# Side-chain substitutions in an antibody Fv designed against a HicB-like antitoxin

The site posed a mixed chemical problem: a binder had to satisfy exposed loop backbone, cover the nonpolar face of a neighbouring helix and accommodate several acidic side chains. The target was a bacterial HicB-like antitoxin domain-containing protein, and the binder was an antibody Fv. All structures and effects described here were model predictions, untested by experiment.

Target sequence: MKRKKKIKKNIFNYTVIFEPAKEGGFIIHVPALPGCHTQGETLDEAYQMAQDAIYGYIKTLQQMRKEVPIEVGDSIVARIPVKI

Starting design: VH: QVQLVQSGAEVKKPGASVKVSCKASGYTFTFSIISWVRQAPGQGIEWMGWINPKDGKTNYAQKVQGRVTMTTDRSTSTAYMDLRSLRSDDTAVYYCARYNNFSIFGPIYLTSLAVWGQGTTVTVSS VL: DVVMTQSPLSLPVTLGQPASISCRSSQSLVDEFGFNQLNWFQQRPGQSPRRLIYKASTRASGVPDRFSGSGSGTDFTLKISRVEAEDVGFYYCMQAVQLPHTFGGGTKVEIK

The two are predicted to dock like this:
Amino acid sequence: MKRKKKIKKNIFNYTVIFEPAKEGGFIIHVPALPGCHTQGETLDEAYQMAQDAIYGYIKTLQQMRKEVPIEVGDSIVARIPVKI
Amino acid sequence: QVQLVQSGAEVKKPGASVKVSCKASGYTFTFSIISWVRQAPGQGIEWMGWINPKDGKTNYAQKVQGRVTMTTDRSTSTAYMDLRSLRSDDTAVYYCARYNNFSIFGPIYLTSLAVWGQGTTVTVSS
Amino acid sequence: DVVMTQSPLSLPVTLGQPASISCRSSQSLVDEFGFNQLNWFQQRPGQSPRRLIYKASTRASGVPDRFSGSGSGTDFTLKISRVEAEDVGFYYCMQAVQLPHTFGGGTKVEIK
């Protein structure tokens, strides 16, 4: 390939972990964006709330003229058993 | 499922007070802000205020400032709205509703009233 | 306070035909993130309001795709592509850009 593909639109991908809450619904965790918090009553709503929260987070950093954290490549999420 | 279940209908005389309850279930009570709104017969909807169950902070509409107190009980996941010095124009159906919200570095941003209670009719007449 | 103006106040429609409701605000509903903080609610006879649309055009979970929202800034529209009998009731817009959150006066949709 003589050069990389043209830069796509400004789409940033972030890993999101959907934690089922004991009382119901989902709590959102975004490992790359500390301080970004939201939740949703269903998975679909939680997904939408995550998009809105992440967008707002990035805009806040841009307004503060700070670097936006970017996830690089192939993150792996795993459940690791630990015996105590 | 997310539910907001309100207390029953009330009939009051002018000058009395009313306290309406709103029991939440199906979500983490402290993660969402609860609003109270009202709808007079044949009228539109009027926002009365909100309360954050996490810290008890409130914001009241100017029209009811000084007459309303909003509280929560985290142990029962219940919000309360106490309206004092009732007048005939306080006759309405009162709703609690849960905001969707997100937080960025602490500050909270409200987006929509995602879930509504069934309503509580309050009638003020002499 | 942000004044929300809905039109029409009453909207008689024929089953299976489209319906359109307008909502205008006295000031921009664009927030600091660029979101249009405009919500649409449906209130069926004898029921509490239910959320249809938020952020002007995002359909809430479980809302049929015959409902759509559009617009930006101060001028917004709710459309029902084909009205069904269950769509009878009142429709309200609400701005969520500043406190107090304010509602439009409502639009009654009824079958003629």

Numbering ran sequentially along each chain, without an antibody numbering scheme. Binder residues are labelled heavy or light, and unlabelled residues are the target's. Each mutant was compared with its template, the best design up to that point.

## Mutant 1

The starting design received heavy Thr28Val, heavy Phe102Tyr and light Ser61Ala. The CDR-H1 threonine had hydrogen-bonded to Glu23, the CDR-H3 phenylalanine had rested against Thr38, Asp52 and Ala53, and the CDR-L2 serine had grazed Thr42 and Asp44.

Taken as a set, the substitutions appeared binding-neutral in the model, and the template was kept. The tyrosine preserved the ring's contacts, suggesting room for a hydroxyl. The valine exchanged the Glu23 bond for a backbone hydrogen bond to Gln39, and the alanine made no lasting contact.

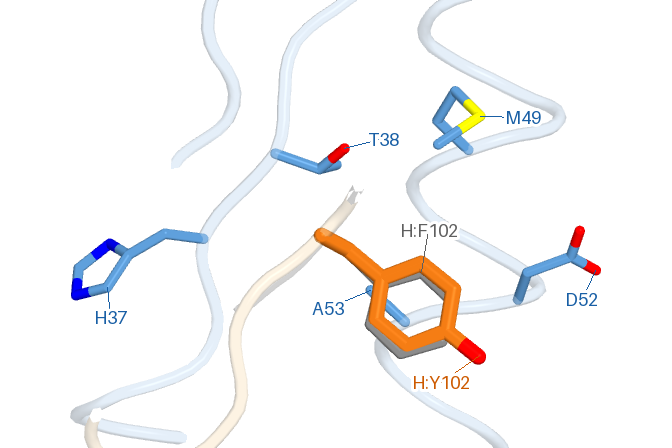
Heavy Phe102Tyr beside Thr38, Asp52 and Ala53, with the old side chain gray, the new one orange and target residues blue. Only one of the repeated predictions is pictured each time, with dashes for its possible hydrogen bonds; the discussion ignores those that don't recur across predictions.

## Mutant 2

Heavy Thr28Leu, heavy Ile104Pro and light Phe35Tyr were combined. The threonine had bonded to Glu23, the CDR-H3 isoleucine had covered Gly56, Tyr57 and Thr60, and the CDR-L1 phenylalanine had lain against Asp52 and Tyr55.

The computed verdict was strongly detrimental, and no reliable bound arrangement emerged. Proline restricts the backbone and lacks an amide hydrogen, so it may have distorted CDR-H3, although its effect was not isolated.

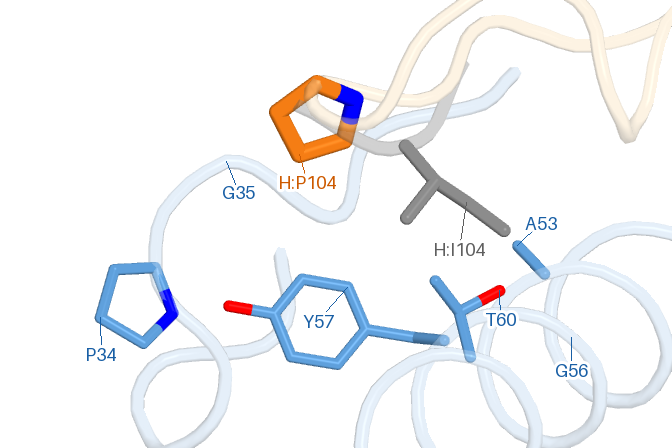
Heavy Ile104Pro with target Gly56, Tyr57 and Thr60.

## Mutant 3

This mutant carried heavy Ser32Gly, heavy Arg98Ile and light Tyr54Glu. The CDR-H3 arginine had formed a salt bridge with Glu41. The CDR-H1 serine had only brushed Gln39, as the framework tyrosine had Gln48 and Asp52.

Under these substitutions, predicted binding was far worse, and the Fv could not be placed with confidence. Removing a positive charge while adding a negative one probably suited this acidic surface poorly.

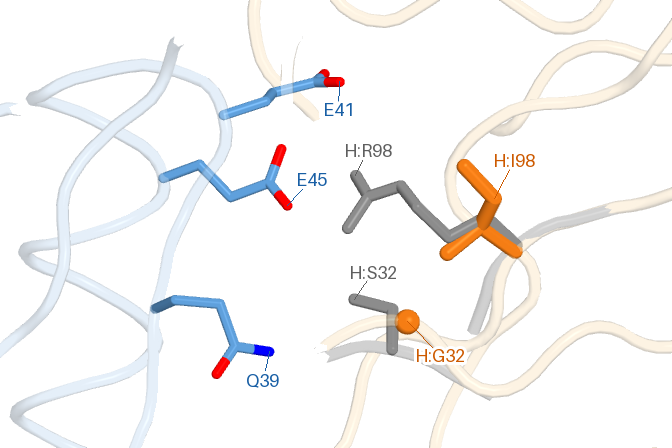
Heavy Arg98Ile and heavy Ser32Gly, laid onto the template's pose, with target Gln39, Glu41 and Glu45.

## Mutant 4

Heavy Phe31Tyr, heavy Thr111Leu and light Leu99Glu came together. The CDR-H1 phenylalanine had contacted Ile27 and Gln39, with a backbone hydrogen bond to the latter. The CDR-H3 threonine had scarcely reached Met49, and the CDR-L3 leucine had no persistent partner.

Were the binder to adopt all three, the model indicated, binding would improve, so this mutant became the template. Heavy Leu111 settled against Met49 and Asp52, plausibly because a larger nonpolar side chain matched the methionine better. Heavy Tyr31 kept the packing but lost the backbone bond, and light Glu99 stayed unengaged. Heavy Thr28 switched its bond from Glu23 to Gln39, and light Ser61 engaged Glu45. No single substitution could be credited.

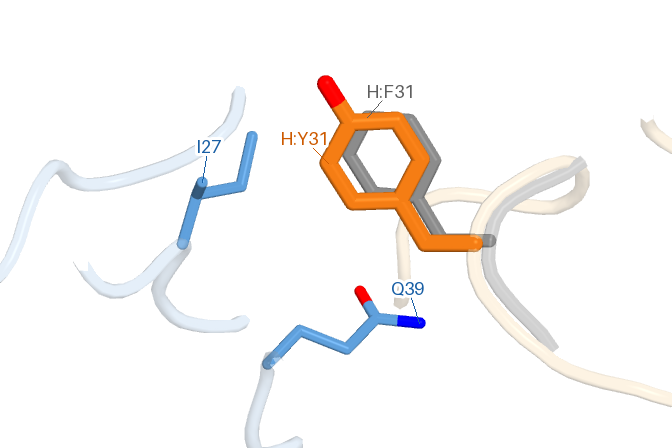
Heavy Phe31Tyr with target Ile27 and Gln39.

## Mutant 5

CDR-H3 received heavy Asn100Phe, heavy Asn101Phe and heavy Phe105Met. The first asparagine had hydrogen-bonded to Glu45 and touched Met49, and the second had made a backbone bond to Thr38. The phenylalanine had covered Tyr57, Thr60 and Leu61 while pairing its backbone with Gly35.

Relative to the template, the modelled interaction was much weaker. The methionine kept the same partners and heavy Phe101 added contact with Gln39, but CDR-H1 lost its hold on that glutamine. Heavy Phe100 set a nonpolar ring against Glu45, and depriving that carboxylate of a hydrogen bond was a likely cost.

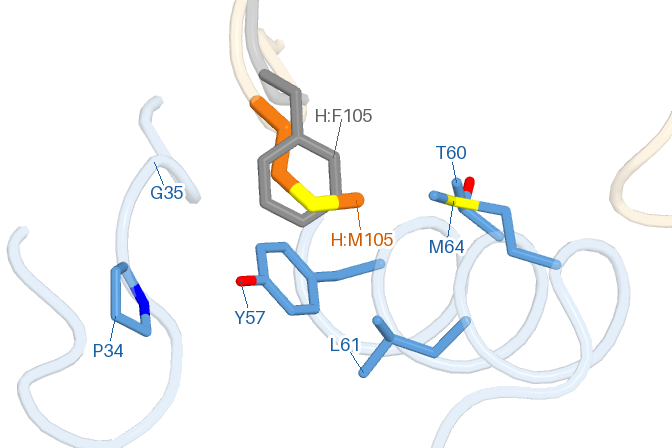
Heavy Phe105Met with target Gly35, Tyr57, Thr60 and Leu61.

## Mutant 6

Light Glu32Tyr was paired with light Lys55Ala. The CDR-L1 glutamate had made a backbone hydrogen bond to Gln63, and the CDR-L2 lysine had lain along Asp52 in a salt bridge.

Taken together, the pair appeared to disfavor binding strongly in the model, which found no dependable complex. Because a backbone bond need not depend on the side chain, losing the lysine's charge seemed the likelier cause.

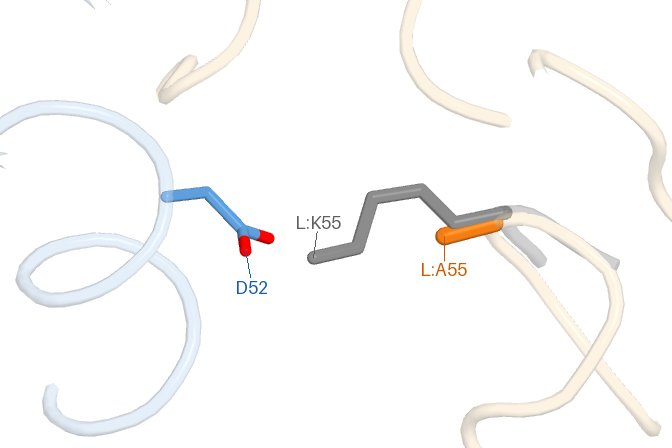
Light Lys55Ala, laid onto the template's pose, with target Asp52.

## Mutant 7

The substitutions were heavy Tyr31Trp, heavy Phe102Lys and light Ser61Thr. The tyrosine had touched Ile27 and Gln39, the phenylalanine Asp52 and Ala53, and the serine Glu45.

The predicted verdict was severely detrimental, and the bound geometry was left uncertain. Despite the nearby Asp52, lysine may have been a poor replacement for a flat nonpolar ring over Ala53. The bulkier tryptophan could also have contributed.

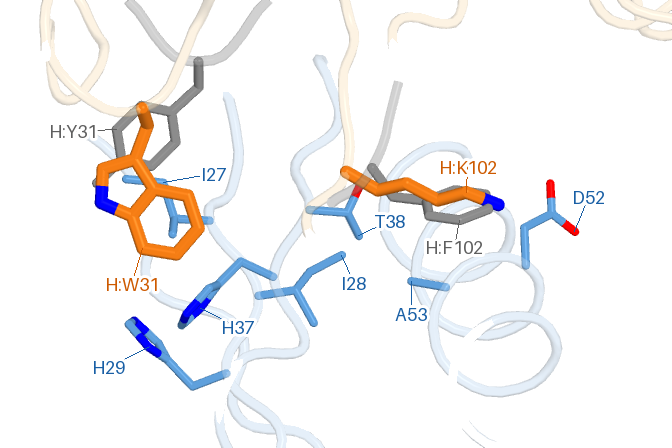
Heavy Tyr31Trp and heavy Phe102Lys with target Ile27, Thr38, Asp52 and Ala53.

## Mutant 8

Heavy Thr28Ala accompanied light Phe35Tyr. In the template, the threonine had made a backbone hydrogen bond to Gln39, and the phenylalanine had leaned on Tyr55.

Under this pair, computed binding was worse. The alanine met Ile27, while the tyrosine kept Tyr55 and bonded to the backbone of Asp52. Glu45 gained a salt bridge with heavy Arg98 but lost light Arg51 and light Ser61 as partners, a rearrangement that may have outweighed the local gains.

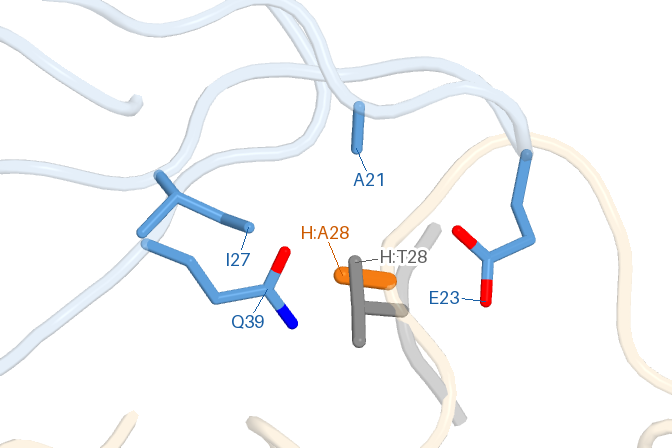
Heavy Thr28Ala with target Ala21, Glu23, Ile27 and Gln39.

## Mutant 9

Heavy Ser32Leu and heavy Phe102Ile replaced a serine that had hydrogen-bonded to Gln39 and a ring that had covered Asp52 and Ala53.

Were the binder to take on both, the expected result would be weaker binding. The leucine, unable to form a side-chain hydrogen bond, only skimmed Gln39. The isoleucine reached Thr38 and Ala53 but not Asp52, perhaps because it spanned less surface than the ring. Either loss could have mattered.

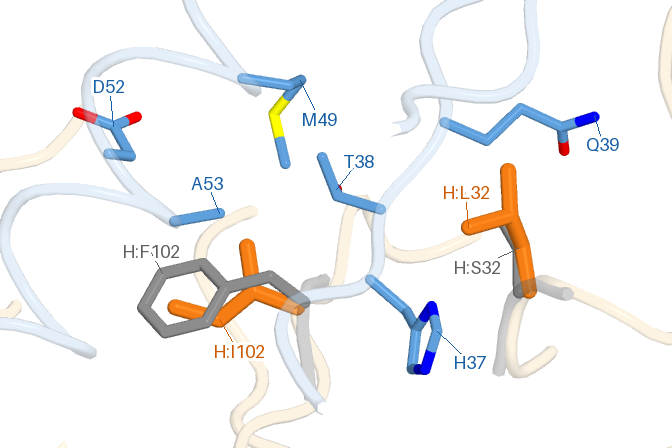
Heavy Phe102Ile and heavy Ser32Leu with target Thr38, Gln39, Asp52 and Ala53.

## Mutant 10

Heavy Ser32Thr, heavy Asn100Phe and heavy Phe105Ser were introduced. The serine had bonded to Gln39, the asparagine had engaged Glu45 and Met49, and the phenylalanine had covered Tyr57, Thr60 and Leu61.

Relative to the template, the predicted interaction was far weaker. Heavy Ser105 retained the backbone bond to Gly35 but none of the helix contacts, and heavy Ile104 slipped off Thr60. At the other two positions, packing replaced hydrogen bonds. Uncovering the helix and losing polar partners probably both contributed.

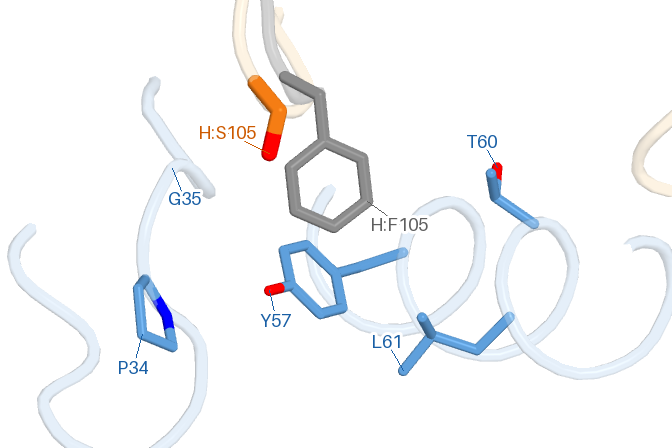
Heavy Phe105Ser with target Gly35, Tyr57, Thr60 and Leu61.

## Mutant 11

Heavy Ser32Asp and heavy Leu111Phe altered the serine bonded to Gln39 and the leucine resting on Met49 and Asp52.

Considered as a pair, they appeared to disfavor binding in the model. The aspartate still bonded to Gln39, but the phenylalanine left Met49 and hardly reached Asp52. The rigid ring may have fitted less well than leucine, and extra negative charge may have been unwelcome near an acidic site.

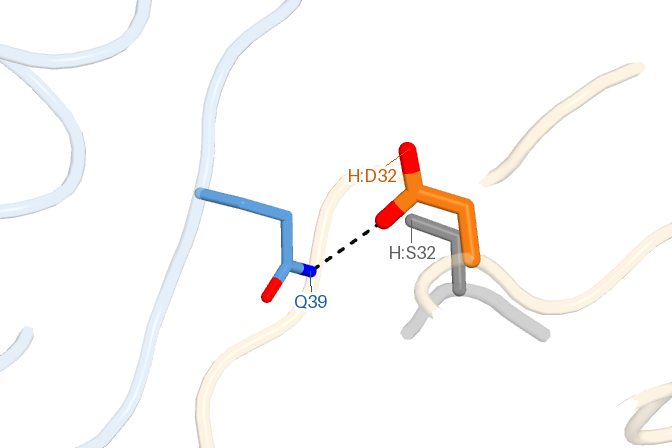
Heavy Ser32Asp with target Gln39.

## Mutant 12

Heavy Asn101Gly, heavy Phe102Tyr and heavy Ser103Glu changed consecutive CDR-H3 residues. The asparagine and serine had made backbone hydrogen bonds to Thr38 and His37, respectively, and the ring had contacted Asp52 and Ala53.

The modelled verdict was detrimental. Both backbone bonds survived, the tyrosine added Thr38, and the glutamate lay against His37. However, heavy Asn100 lost Met49 and heavy Leu111 lost Asp52. Glycine may have loosened the loop, though the contacts gave no clear explanation.

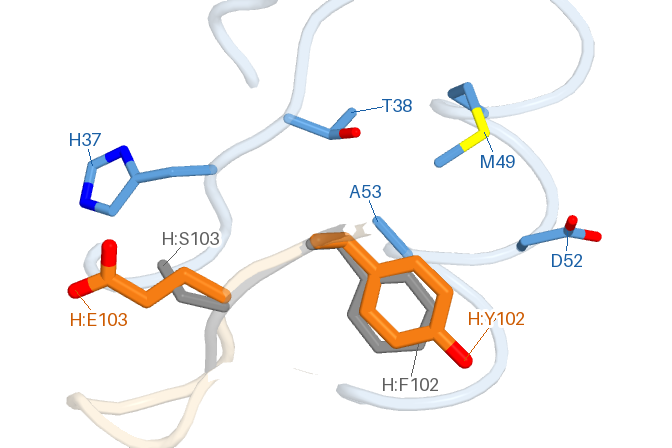
Heavy Phe102Tyr and heavy Ser103Glu with target His37, Thr38, Asp52 and Ala53.

## Mutant 13

Heavy Thr28Ala and heavy Ser103Glu were joined by light Phe35Trp. The threonine and serine had made backbone bonds to Gln39 and His37, respectively, and the phenylalanine had touched Tyr55.

Under this combination, predicted binding was essentially unaffected, and the template stayed. The alanine met Ile27, the glutamate kept the His37 bond, and the tryptophan spanned Asp52 and Tyr55. Light Lys55 no longer pressed against Asp52, so gains and losses may have cancelled.

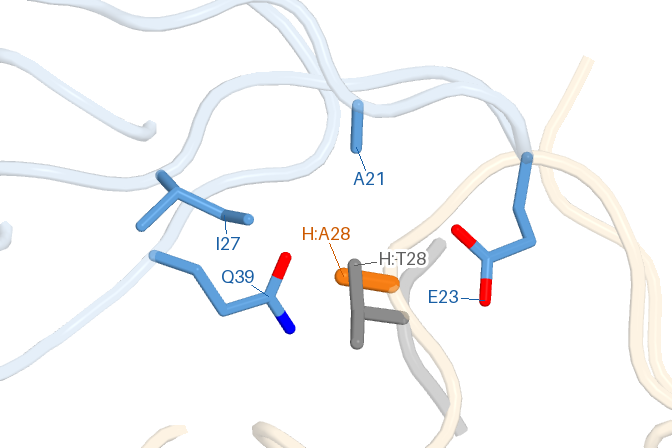
Heavy Thr28Ala near target Ala21, Glu23, Ile27 and Gln39.

## Mutant 14

Heavy Asn101Tyr was combined with light Leu29Val and light Gln37Leu. The asparagine had made a backbone bond to Thr38, whereas neither CDR-L1 residue had consistently touched the target.

Were the binder to accept all three, binding was predicted to improve, and this mutant became the template. The tyrosine made backbone bonds to both Thr38 and Gln39 and rested against the latter. Heavy Tyr27 gained Gly40 and Glu41, although heavy Thr28 and heavy Ser32 lost their bonds to Gln39. Closer coverage of this target loop was a plausible cause. The new light-chain residues stayed off the interface, but indirect effects remained possible.

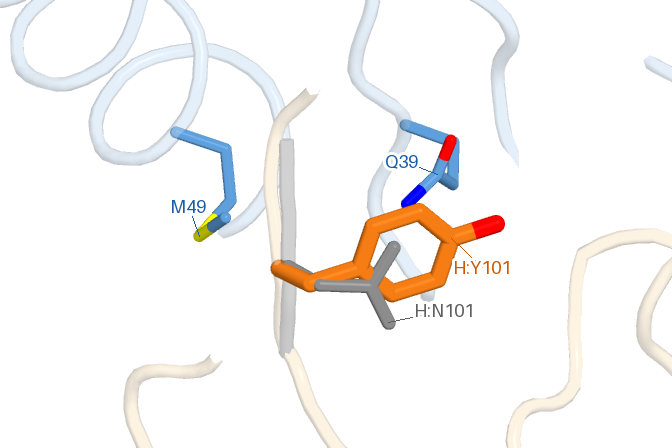
Heavy Asn101Tyr with target Gln39 and Met49.

## Mutant 15

This mutant carried heavy Phe29Trp, heavy Tyr31Phe and heavy Arg98Lys. The CDR-H1 phenylalanine had made a backbone bond to Glu23, the tyrosine had covered Ile27 and Gln39, and the arginine had paired with Glu41.

Relative to the template, the computed interaction was weaker. The lysine preserved the salt bridge, but the tryptophan disengaged and heavy Phe31 kept only Ile27. Heavy Gly26 moved its backbone bond from Glu23 to Gly24, and heavy Tyr27 lost its own to Glu23, suggesting an unfavorable shift of CDR-H1.

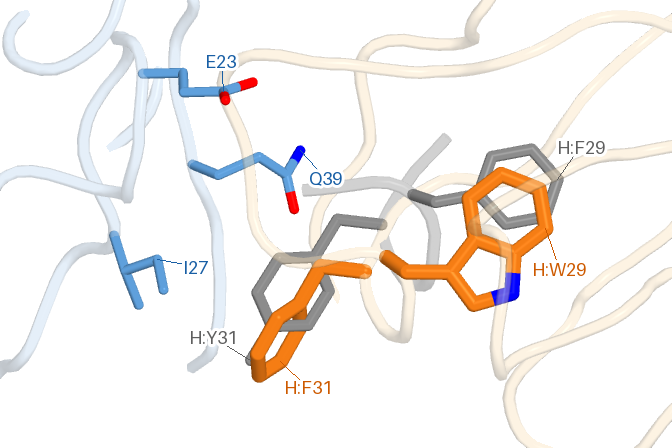
Heavy Tyr31Phe and heavy Phe29Trp with target Glu23, Ile27 and Gln39.

## Mutant 16

Heavy Phe102Tyr and heavy Leu111Tyr replaced the ring over Asp52 and Ala53 and the leucine against Met49.

Taken together, they appeared to disfavor binding in the prediction. Both tyrosines kept the old contacts, heavy Tyr102 added Thr38, and heavy Tyr111 hydrogen-bonded to Asp52, so local contacts did not explain the result. The added bulk may have displaced the Fv, since heavy Gly26 and heavy Tyr27 lost their backbone bonds to Glu23.

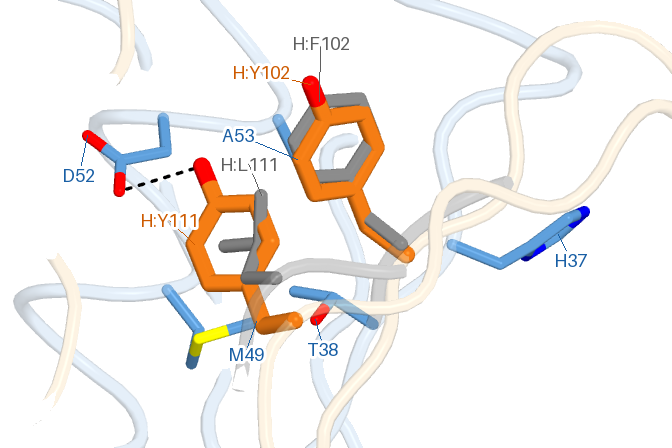
Heavy Phe102Tyr and heavy Leu111Tyr with target Thr38, Met49, Asp52 and Ala53.

## Mutant 17

Heavy Phe105Tyr was paired with light Phe35Leu. The heavy-chain ring had contacted Gly35, Tyr57, Thr60 and Leu61, and the light-chain ring Asp52 and Tyr55.

The computed verdict was strongly detrimental, with no trustworthy placement of the Fv. A hydroxyl may have been costly to bury near Leu61, or leucine may have covered Tyr55 less well than a ring. The two could not be separated.

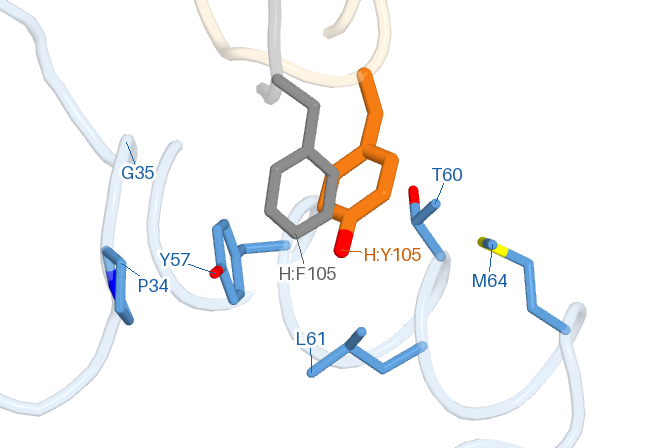
Heavy Phe105Tyr with target Gly35, Tyr57, Thr60 and Leu61.

## Mutant 18

Heavy Thr28Ala was combined with heavy Pro107Lys. In this template the threonine had only grazed Ala21, Glu23 and Gly24, and the CDR-H3 proline had no stable target contact.

Under this pair, predicted binding was better, and the mutant became the template. The alanine paired its backbone with that of Gly24, light Phe33 gained Lys59, and the new lysine found no steady partner. A smaller side chain may have let CDR-H1 approach more closely, while the lysine may have relaxed CDR-H3 or added long-range attraction. Neither effect was isolated.

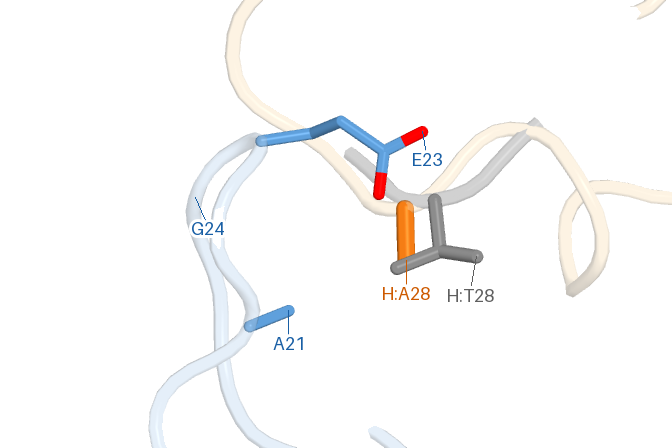
Heavy Thr28Ala with target Ala21, Glu23 and Gly24.

## Final design and interface preferences

Mutant 18 was the best design overall and was predicted to bind far better than the start. It retained heavy Thr28Ala, Phe31Tyr, Asn101Tyr, Pro107Lys and Thr111Leu, together with light Leu29Val, Gln37Leu and Leu99Glu.

Final design: VH: QVQLVQSGAEVKKPGASVKVSCKASGYAFTYSIISWVRQAPGQGIEWMGWINPKDGKTNYAQKVQGRVTMTTDRSTSTAYMDLRSLRSDDTAVYYCARYNYFSIFGKIYLLSLAVWGQGTTVTVSS VL: DVVMTQSPLSLPVTLGQPASISCRSSQSVVDEFGFNLLNWFQQRPGQSPRRLIYKASTRASGVPDRFSGSGSGTDFTLKISRVEAEDVGFYYCMQAVQEPHTFGGGTKVEIK

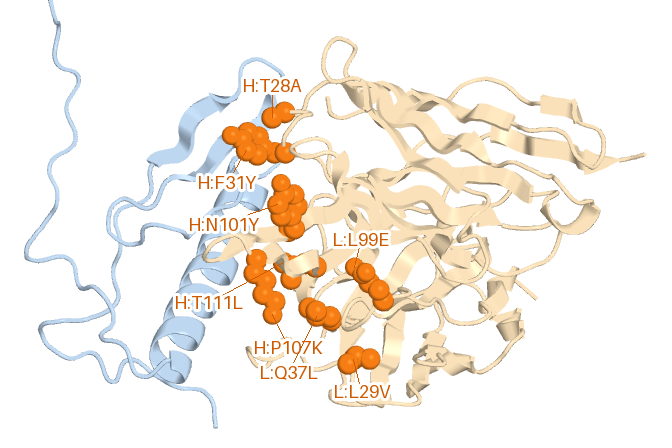
The whole final complex, with the target pale blue, the binder pale orange and side chains that differ from the start as orange spheres.

Although no substitution was tested alone, the predictions favored a CDR-H3 that bonded through its backbone to the Gly35–Gln39 loop while covering the helix with nonpolar side chains: heavy Phe102, heavy Ile104, heavy Phe105 and heavy Leu111. They also favored rings beside Gln39 (heavy Tyr31 and heavy Tyr101) and Tyr55 (light Phe33 and light Phe35), and a CDR-H1 backbone paired with Glu23 and Gly24. The acidic residues were best met by positive or polar partners, namely heavy Arg98 for Glu41 and Glu45, heavy Asn100 for Glu45, and light Lys55 for Asp52.

The predictions disfavored combinations that removed those partners, replaced heavy Phe105 or heavy Ser32, made heavy position 102 nonaromatic, or placed proline at heavy position 104 or a ring at heavy position 111.